# Shaping a nanobody against a bacterial growth inhibitor

The target was a growth inhibitor from bacteria.

Target sequence: MTSTVELGEVYVCVFPFTSGQAAKARPVLVLMDLGPDCLVCRITSVPHRGFLDLPVANWQEAGLEKPSTIRLSRLVTVEKPLLRLRIGRLAREDFDRVRALWNEKFRL

Starting nanobody, numbered sequentially along the chain: QVQLVESGGGVVQPGRSLRLSCAASGFTFSRSNVGWYRQAPGKQRELVASINNNGRVLNYADSVKGRFTISRDNSKNTMYLQMNSLKPEDTAVYYCAKIGHYDSNYFNYWGQGTQVTVSS

This is the structural model for those sequences.
């Protein structure tokens, strides 16, 4: 396990269970290194068009198997050991869109 | 159905080289992350190297950095592991794996393995 993760990296995250199902492997986008923990958001192959959903233009460059959507509404803090394998990093233009959407919508 | 067939293993002396190949079928190889794992007797299976769908290397185990090179040829649905400067501790069964990340369960799909033995 690396001691740090970098903003914009894409990992396979293994969640122990969901509603009694077996553990699920899902890609996640790293948003913040919190020390022993990491803030991430989910990436899905299901199209979503909500105001916090972003299609990944360069999904192959990011290491994803299918056209994918970043769901900024699906934030979760996970322990770093649950980030089982790094599979890529967002292309710069995709990350720039994430940053812009974050800065626009996440105002208190 | 996913199939992964390893080849290229054998018995070699320390310091020599081997090239492993993995022939893949039953899935879209060019869109999948793939990797090599190995398992020595009495040890857990460990990641050796992984490479993403566009040919960027994602990981090498520390014990093989500088000696092993993973590569892929999407036109041939084949992944390779060039193993240089082999050491007795590299002795293991080497497995080709498809690395999944959108399954409902966490899976790697595995081949049957190919034995690599490094001995004097």
């Amino acid at each position: 396990m690396t001691s740090t993760v970098e903003l914009g990296e894409v990992y396979v995250c293994v969640f122990p269970f969901t509603s009694g199902q077996a553990a699920k492997a899902r890609p996640v986008l790293v948003l913040m290194d919190l020390g022993p923990d990491c803030l991430v958001c989910r990436i899905t192959s299901v199209p979503h068009r909500g105001f916090l959903d972003l299609p990944v233009a360069n999904w192959q460059e990011a290491g994803l198997e299918k056209p994918s959507t970043i769901r900024l509404s699906r934030l979760v803090t996970v322990e770093k050991p649950l980030l089982r394998l790094r599979i890529g990093r967002l292309a710069r233009e995709d990350f720039d869109r994430v940053r812009a959407l974050w800065n626009e919508k996440f105002r208190l | 159905q996913v199939q992964l067939v390893e080849s290229g293993g054998g018995v070699v002396q320390p310091g020599r080289s081997l090239r492993l190949s993995c022939a893949a079928s039953g899935f879209t190889f060019s869109r999948s992350n793939v990797g090599w794992y190995r398992q020595a007797p009495g040890k857990q299976r460990e990641l050796v190297a992984s490479i993403n769908n566009n040919g960027r290397v994602l990981n090498y185990a520390d014990s093989v950095k500088g000696r092993f090179t993973i590569s892929r040829d999407n036109s041939k649905n084949t992944m390779y592991l060039q193993m240089n400067s082999l050491k007795p501790e590299d002795t293991a069964v080497y497995y080709c794996a498809k690395i999944g990340h959108y399954d409902s369960n966490y899976f790697n799909y595995w081949g049957q393995g190919t034995q690599v033995t490094v001995s004097s």

All structures and effects on binding were computed rather than measured, with each outcome judged from a predicted interface.

## The CDR2 and CDR3 loops

Trial 1 made the CDR2 edit Asn52Glu, and predicted binding was much weaker than for the starting design, the initial reference. Asn52 had only grazed target Glu61 and Ile87, and the variant could not be placed reliably. A longer, negative side chain near that target glutamate may have been repelled.

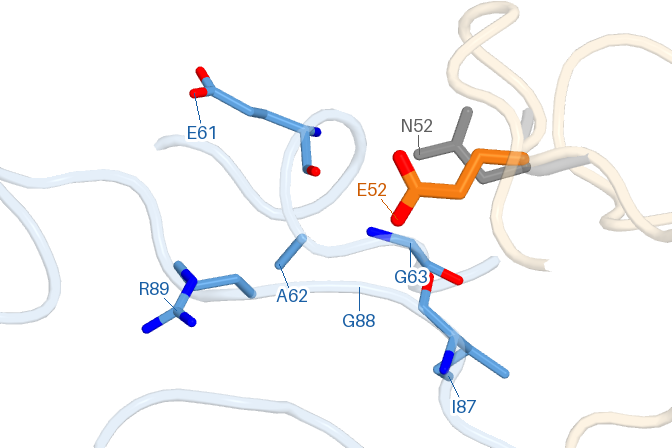
Asn52Glu laid onto the earlier pose, with the old side chain gray, the new one orange and target residues, including Glu61 and Ile87, blue. Each close-up shows one of several predicted models, with close polar atoms joined by dashes; the text counts only contacts that most of the models share.

In trial 2, Tyr102Phe in CDR3 weakened predicted binding. The tyrosine had rested against target Pro27, Thr44, Ser45 and Lys66 and hydrogen-bonded to Ser68. Phenylalanine kept most of the packing, exchanging Lys66 for Leu64, but lacked the hydroxyl. Losing the bond to Ser68 was the likely cost.

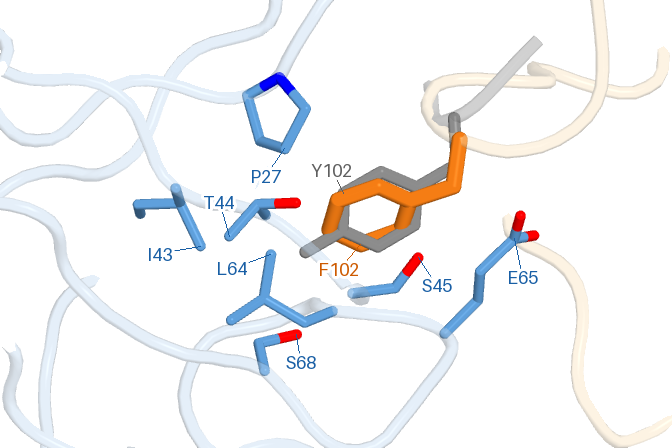
Tyr102Phe beside target Pro27, Thr44, Ser45 and Ser68.

Trial 3 combined Asn53Phe + Gly100His + Tyr106His across both loops, and predicted binding fell. Binder Asn53 had hydrogen-bonded to the backbone of target Leu64, while Gly100 hardly met the target. Binder Tyr106 had lain against target Val14 and Ala25, with a backbone hydrogen bond to Ala23. No trustworthy pose emerged, and no single edit could be blamed.

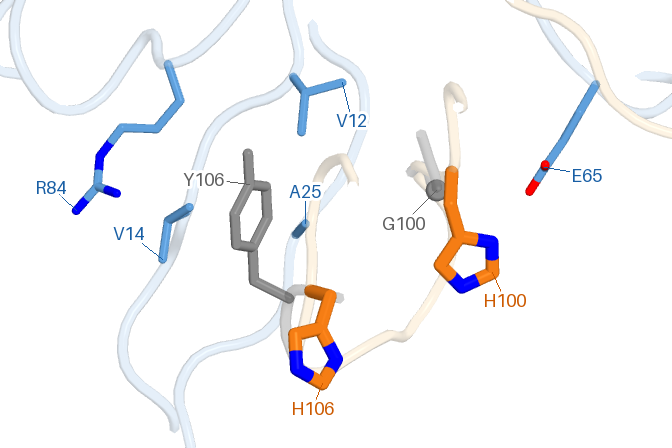
Gly100His and Tyr106His near target Val12, Val14, Ala25 and Glu65.

Asn54Ser in CDR2, trial 4, left predicted binding about the same, so the starting design remained the reference. Asparagine had merely brushed Gln60 and Glu61 on a target helix, and the shorter serine made no lasting contact. There was apparently little to lose.

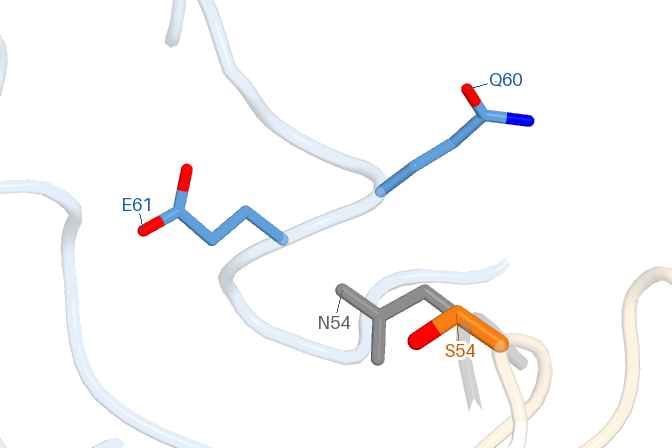
Asn54Ser beside target Gln60 and Glu61.

## CDR1 at position 33

Trial 5 introduced Asn33Thr, which strengthened predicted binding and entered the reference. Asparagine had hydrogen-bonded to the backbone of target Gly63, whereas threonine leaned on Ile87 in a target strand. Its methyl group plausibly suited that nonpolar neighbour. Elsewhere, binder Asn53 gained a bond to the backbone of target Gln60, although binder His101 and Tyr106 gave up some contacts.

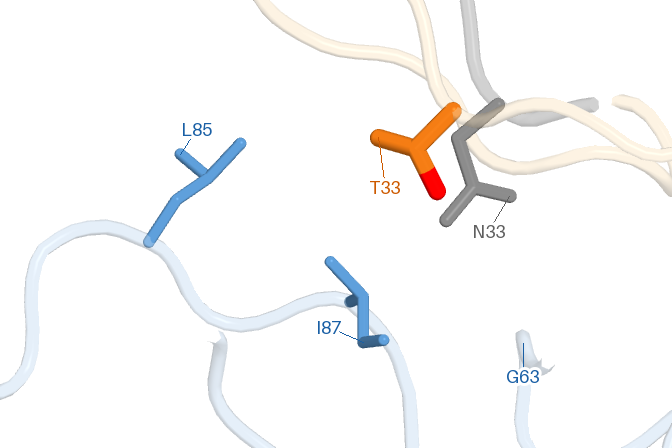
Asn33Thr among target Gly63, Leu85 and Ile87.

## The middle of CDR3

Predicted binding was weaker with Tyr102Gln in trial 6. Glutamine kept the hydrogen bond to target Ser68 and added others to the backbone of Glu65 and Lys66, but lost the ring's packing against Thr44, Ser45 and Lys66. In this setting, extra bonds from a flexible side chain seemed not to repay that loss.

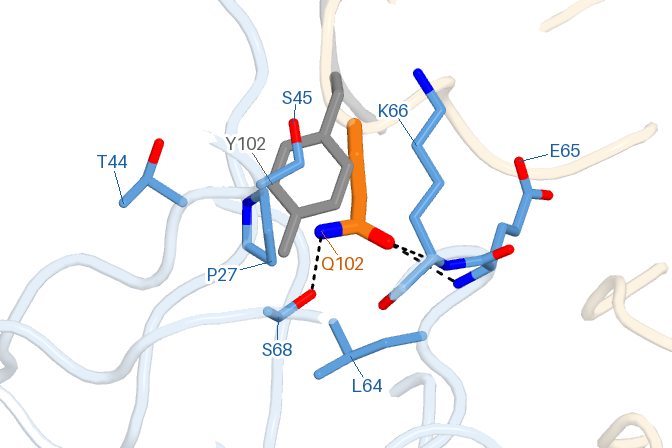
Tyr102Gln with target Thr44, Ser45, Glu65, Lys66 and Ser68.

Trial 7, Gly100Trp, also lowered predicted binding. Where glycine had skimmed target Val12 and Ala25, tryptophan pressed against both, reached Pro27 and Ile87, and hydrogen-bonded to the Ala25 backbone. However, binder His101 lost its packing against target Leu64 and Glu65. The bulky ring may have won its contacts at its neighbour's expense.

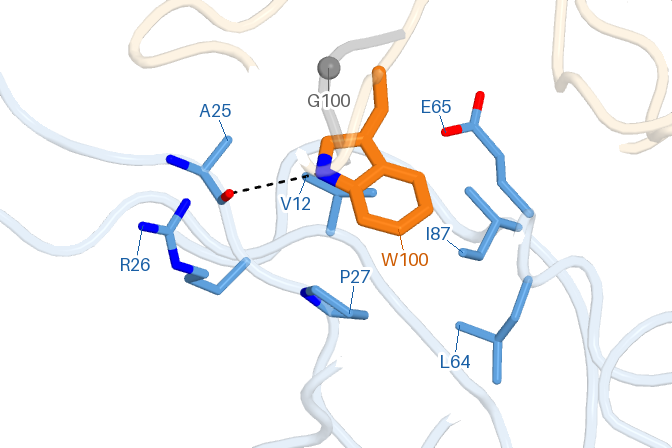
Gly100Trp among target Val12, Ala25, Pro27 and Ile87.

With His101Glu in trial 8, predicted binding dropped sharply. Histidine had nestled against target Leu64, Glu65 and Ile87, and the variant had no dependable placement. A carboxylate was probably ill suited to a site combining nonpolar side chains with another negative charge.

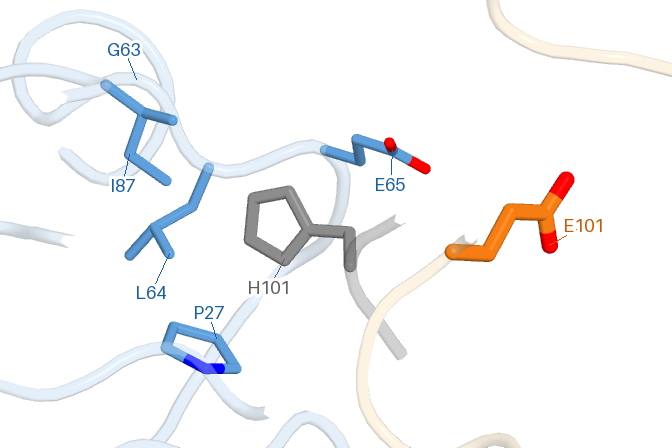
His101Glu near target Leu64, Glu65 and Ile87.

Trial 9 tested Tyr102Met and gave much weaker predicted binding. The variant's position on the target was too uncertain to assign contacts. Methionine offered neither tyrosine's flat ring for target Thr44 and Ser45 nor a good hydrogen-bonding group for Ser68. That may explain why it fared worse than phenylalanine or glutamine, which each kept one feature.

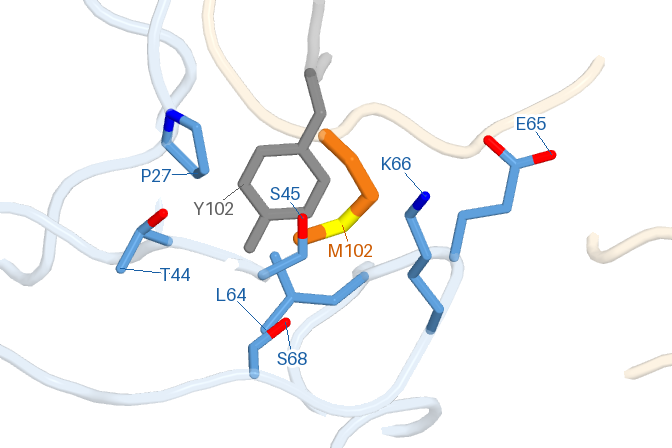
Tyr102Met near target Pro27, Thr44, Ser45 and Ser68.

His101Ser weakened predicted binding in trial 10. Serine hydrogen-bonded to target Glu65, as did binder Ser32, but histidine's packing against target Leu64, Glu65 and Ile87 disappeared. The position appeared to need some bulk, which a small polar group could not supply.

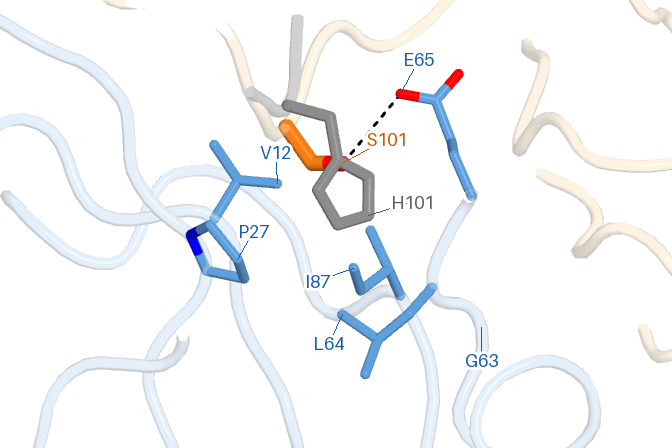
His101Ser with target Leu64, Glu65 and Ile87.

## CDR2 and CDR3 along the target's strands and loops

In trial 11, Asn53Tyr in CDR2 made predicted binding weaker than the reference, which still carried only Asn33Thr. Tyrosine packed against target Gln60 and Leu64 and hydrogen-bonded to the backbone of Leu64 instead of Gln60. CDR3 gained some packing, but binder Lys98 lost its salt bridge to target Glu65, and binder Arg31 and Thr33 lost contacts too. Accommodating the ring may have shifted the wider interface.

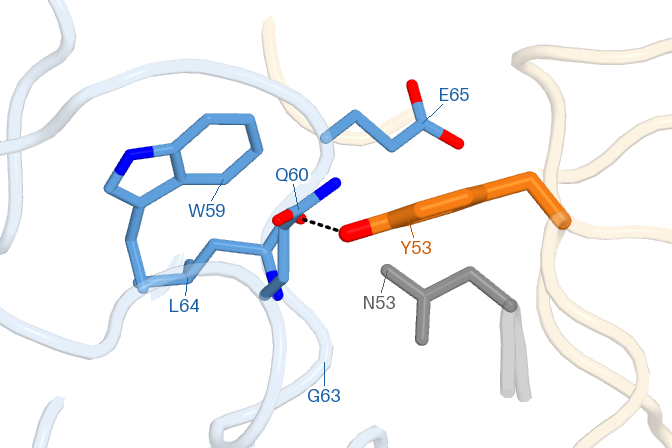
Asn53Tyr beside target Gln60, Leu64 and Glu65.

Trial 12 joined Val57Thr + Leu58Thr + Tyr102Gln, and predicted binding became much stronger, so all three entered the reference. In CDR2, Val57 had lacked a stable contact, but Thr57 lay along target strand residues Arg86, Ile87 and Gly88. Binder Leu58 had touched target Ile87 and bonded through its backbone to Arg86, which Thr58 only brushed. Binder Asn52 gained packing against target Ile87 and a bond to its backbone.

In CDR3, Gln102 hydrogen-bonded to target Ser68 and the Glu65 backbone, while binder His101 and Phe107 shed some packing. Because Tyr102Gln alone had weakened predicted binding from the same reference, the gain seemed to require one or both threonines, perhaps through a better seating of CDR2 on the strand. Their separate contributions were not tested.

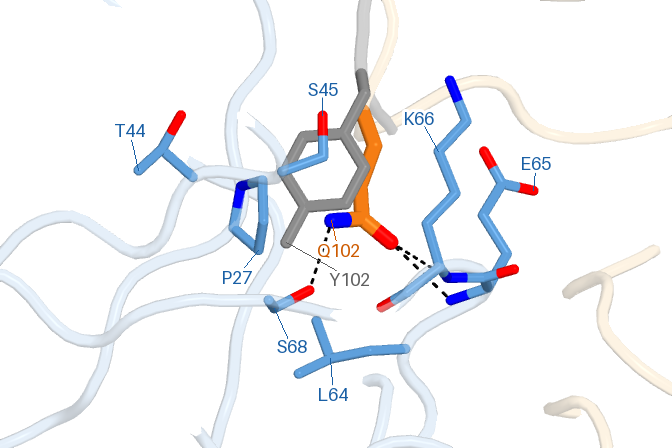
Tyr102Gln with target Pro27, Leu64, Glu65 and Ser68.

His101Thr in CDR3, trial 13, raised predicted binding and was carried forward. Threonine preserved the packing that histidine now made against target Val12 and Ile87, and turned the contact with Glu65 into a hydrogen bond. Serine had made that bond in an earlier reference without the packing, suggesting that threonine's extra methyl group mattered.

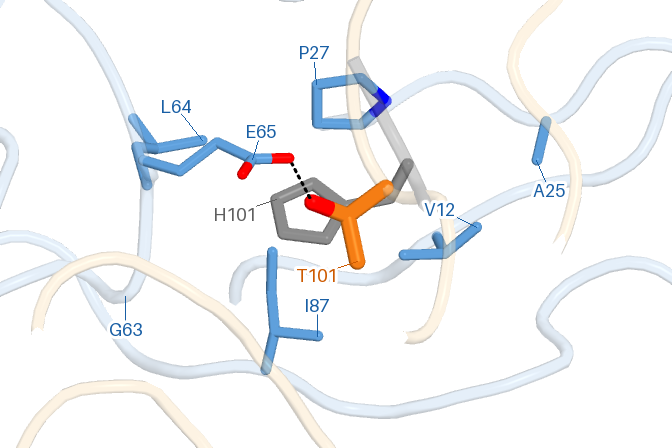
His101Thr among target Val12, Glu65 and Ile87.

## CDR1 and the edges of the interface

Trial 14 made the CDR1 edit Ser32His, with essentially no change in predicted binding, and the reference stood. Serine had lightly touched target Glu65, and histidine rested more fully against it. The added contact brought no evident benefit.

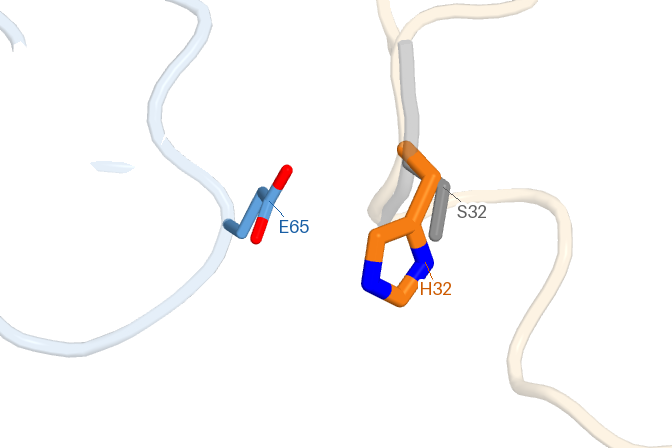
Ser32His beside target Glu65.

Thr33Arg + Asn54Arg + Asn105Glu, one edit in each CDR, left predicted binding far weaker in trial 15. Binder Arg33 packed against target Ile87, which Thr33 by then only grazed, and bonded to its backbone, while binder Asn52 lost its own bond there. Binder Arg54 lacked asparagine's bond to the target Glu61 backbone. Position 105 went from no persistent contact to skimming target Ala22, Ala23 and Lys24. The long arginines may have disrupted CDR2's hydrogen bonds, though no edit was isolated.

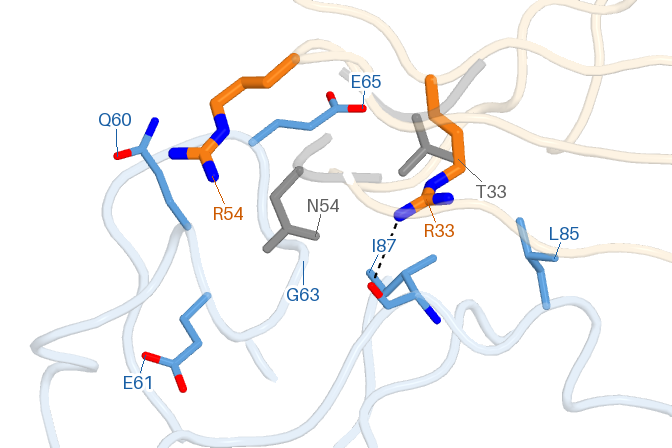
Thr33Arg and Asn54Arg near target Gln60, Glu61 and Ile87.

In trial 16, Ser104Ile in CDR3 left predicted binding about level and was not kept. Serine had rested against target Lys24, whereas isoleucine found no consistent partner, so that contact probably contributed little.

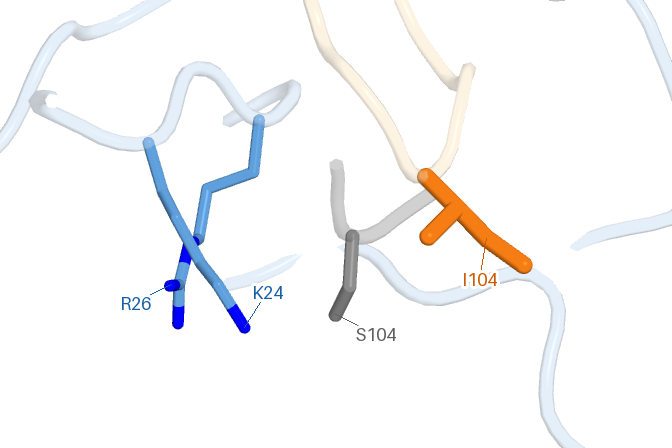
Ser104Ile near target Lys24 and Arg26.

## The whole interface

The best design came from trial 13 and carried Asn33Thr + Val57Thr + Leu58Thr + His101Thr + Tyr102Gln. Its interface was modelled with confidence, and its predicted binding was much stronger than at the start.

Final sequence: QVQLVESGGGVVQPGRSLRLSCAASGFTFSRSTVGWYRQAPGKQRELVASINNNGRTTNYADSVKGRFTISRDNSKNTMYLQMNSLKPEDTAVYYCAKIGTQDSNYFNYWGQGTQVTVSS

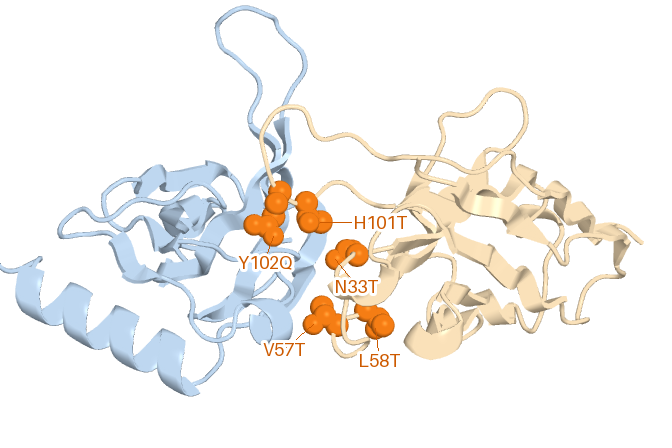
The final complex, with the target pale blue, the binder pale orange and side chains that differ from the start as orange spheres.

The predictions favored compact polar side chains in CDR2, set against the target's backbone. Binder Asn52, Thr57, Thr58 and Asn59 lined the target strand from Leu85 to Gly88, with Thr58 bonding through its backbone to Arg86 in the final model. Binder Asn53 and Asn54 bonded to the backbone at target Gln60, Glu61 and Leu64. Nearby in CDR1, threonine was preferred to asparagine at position 33.

In CDR3, the favored design kept Lys98 paired with target Glu65 and Ile99 against target Leu85. Position 101 did best with threonine, which could both pack and hydrogen-bond. Position 102 called for packing plus a bond to target Ser68, supplied by tyrosine or, alongside the CDR2 threonines, by glutamine.

The predictions argued against negative charges at binder positions 52 and 101, large rings at 53 and 100, and side chains at 102 that could not bond to target Ser68. Less certainly, they disfavored arginines at 33 and 54. Against this target, a larger side chain that gained contacts while displacing existing ones tended to weaken predicted binding.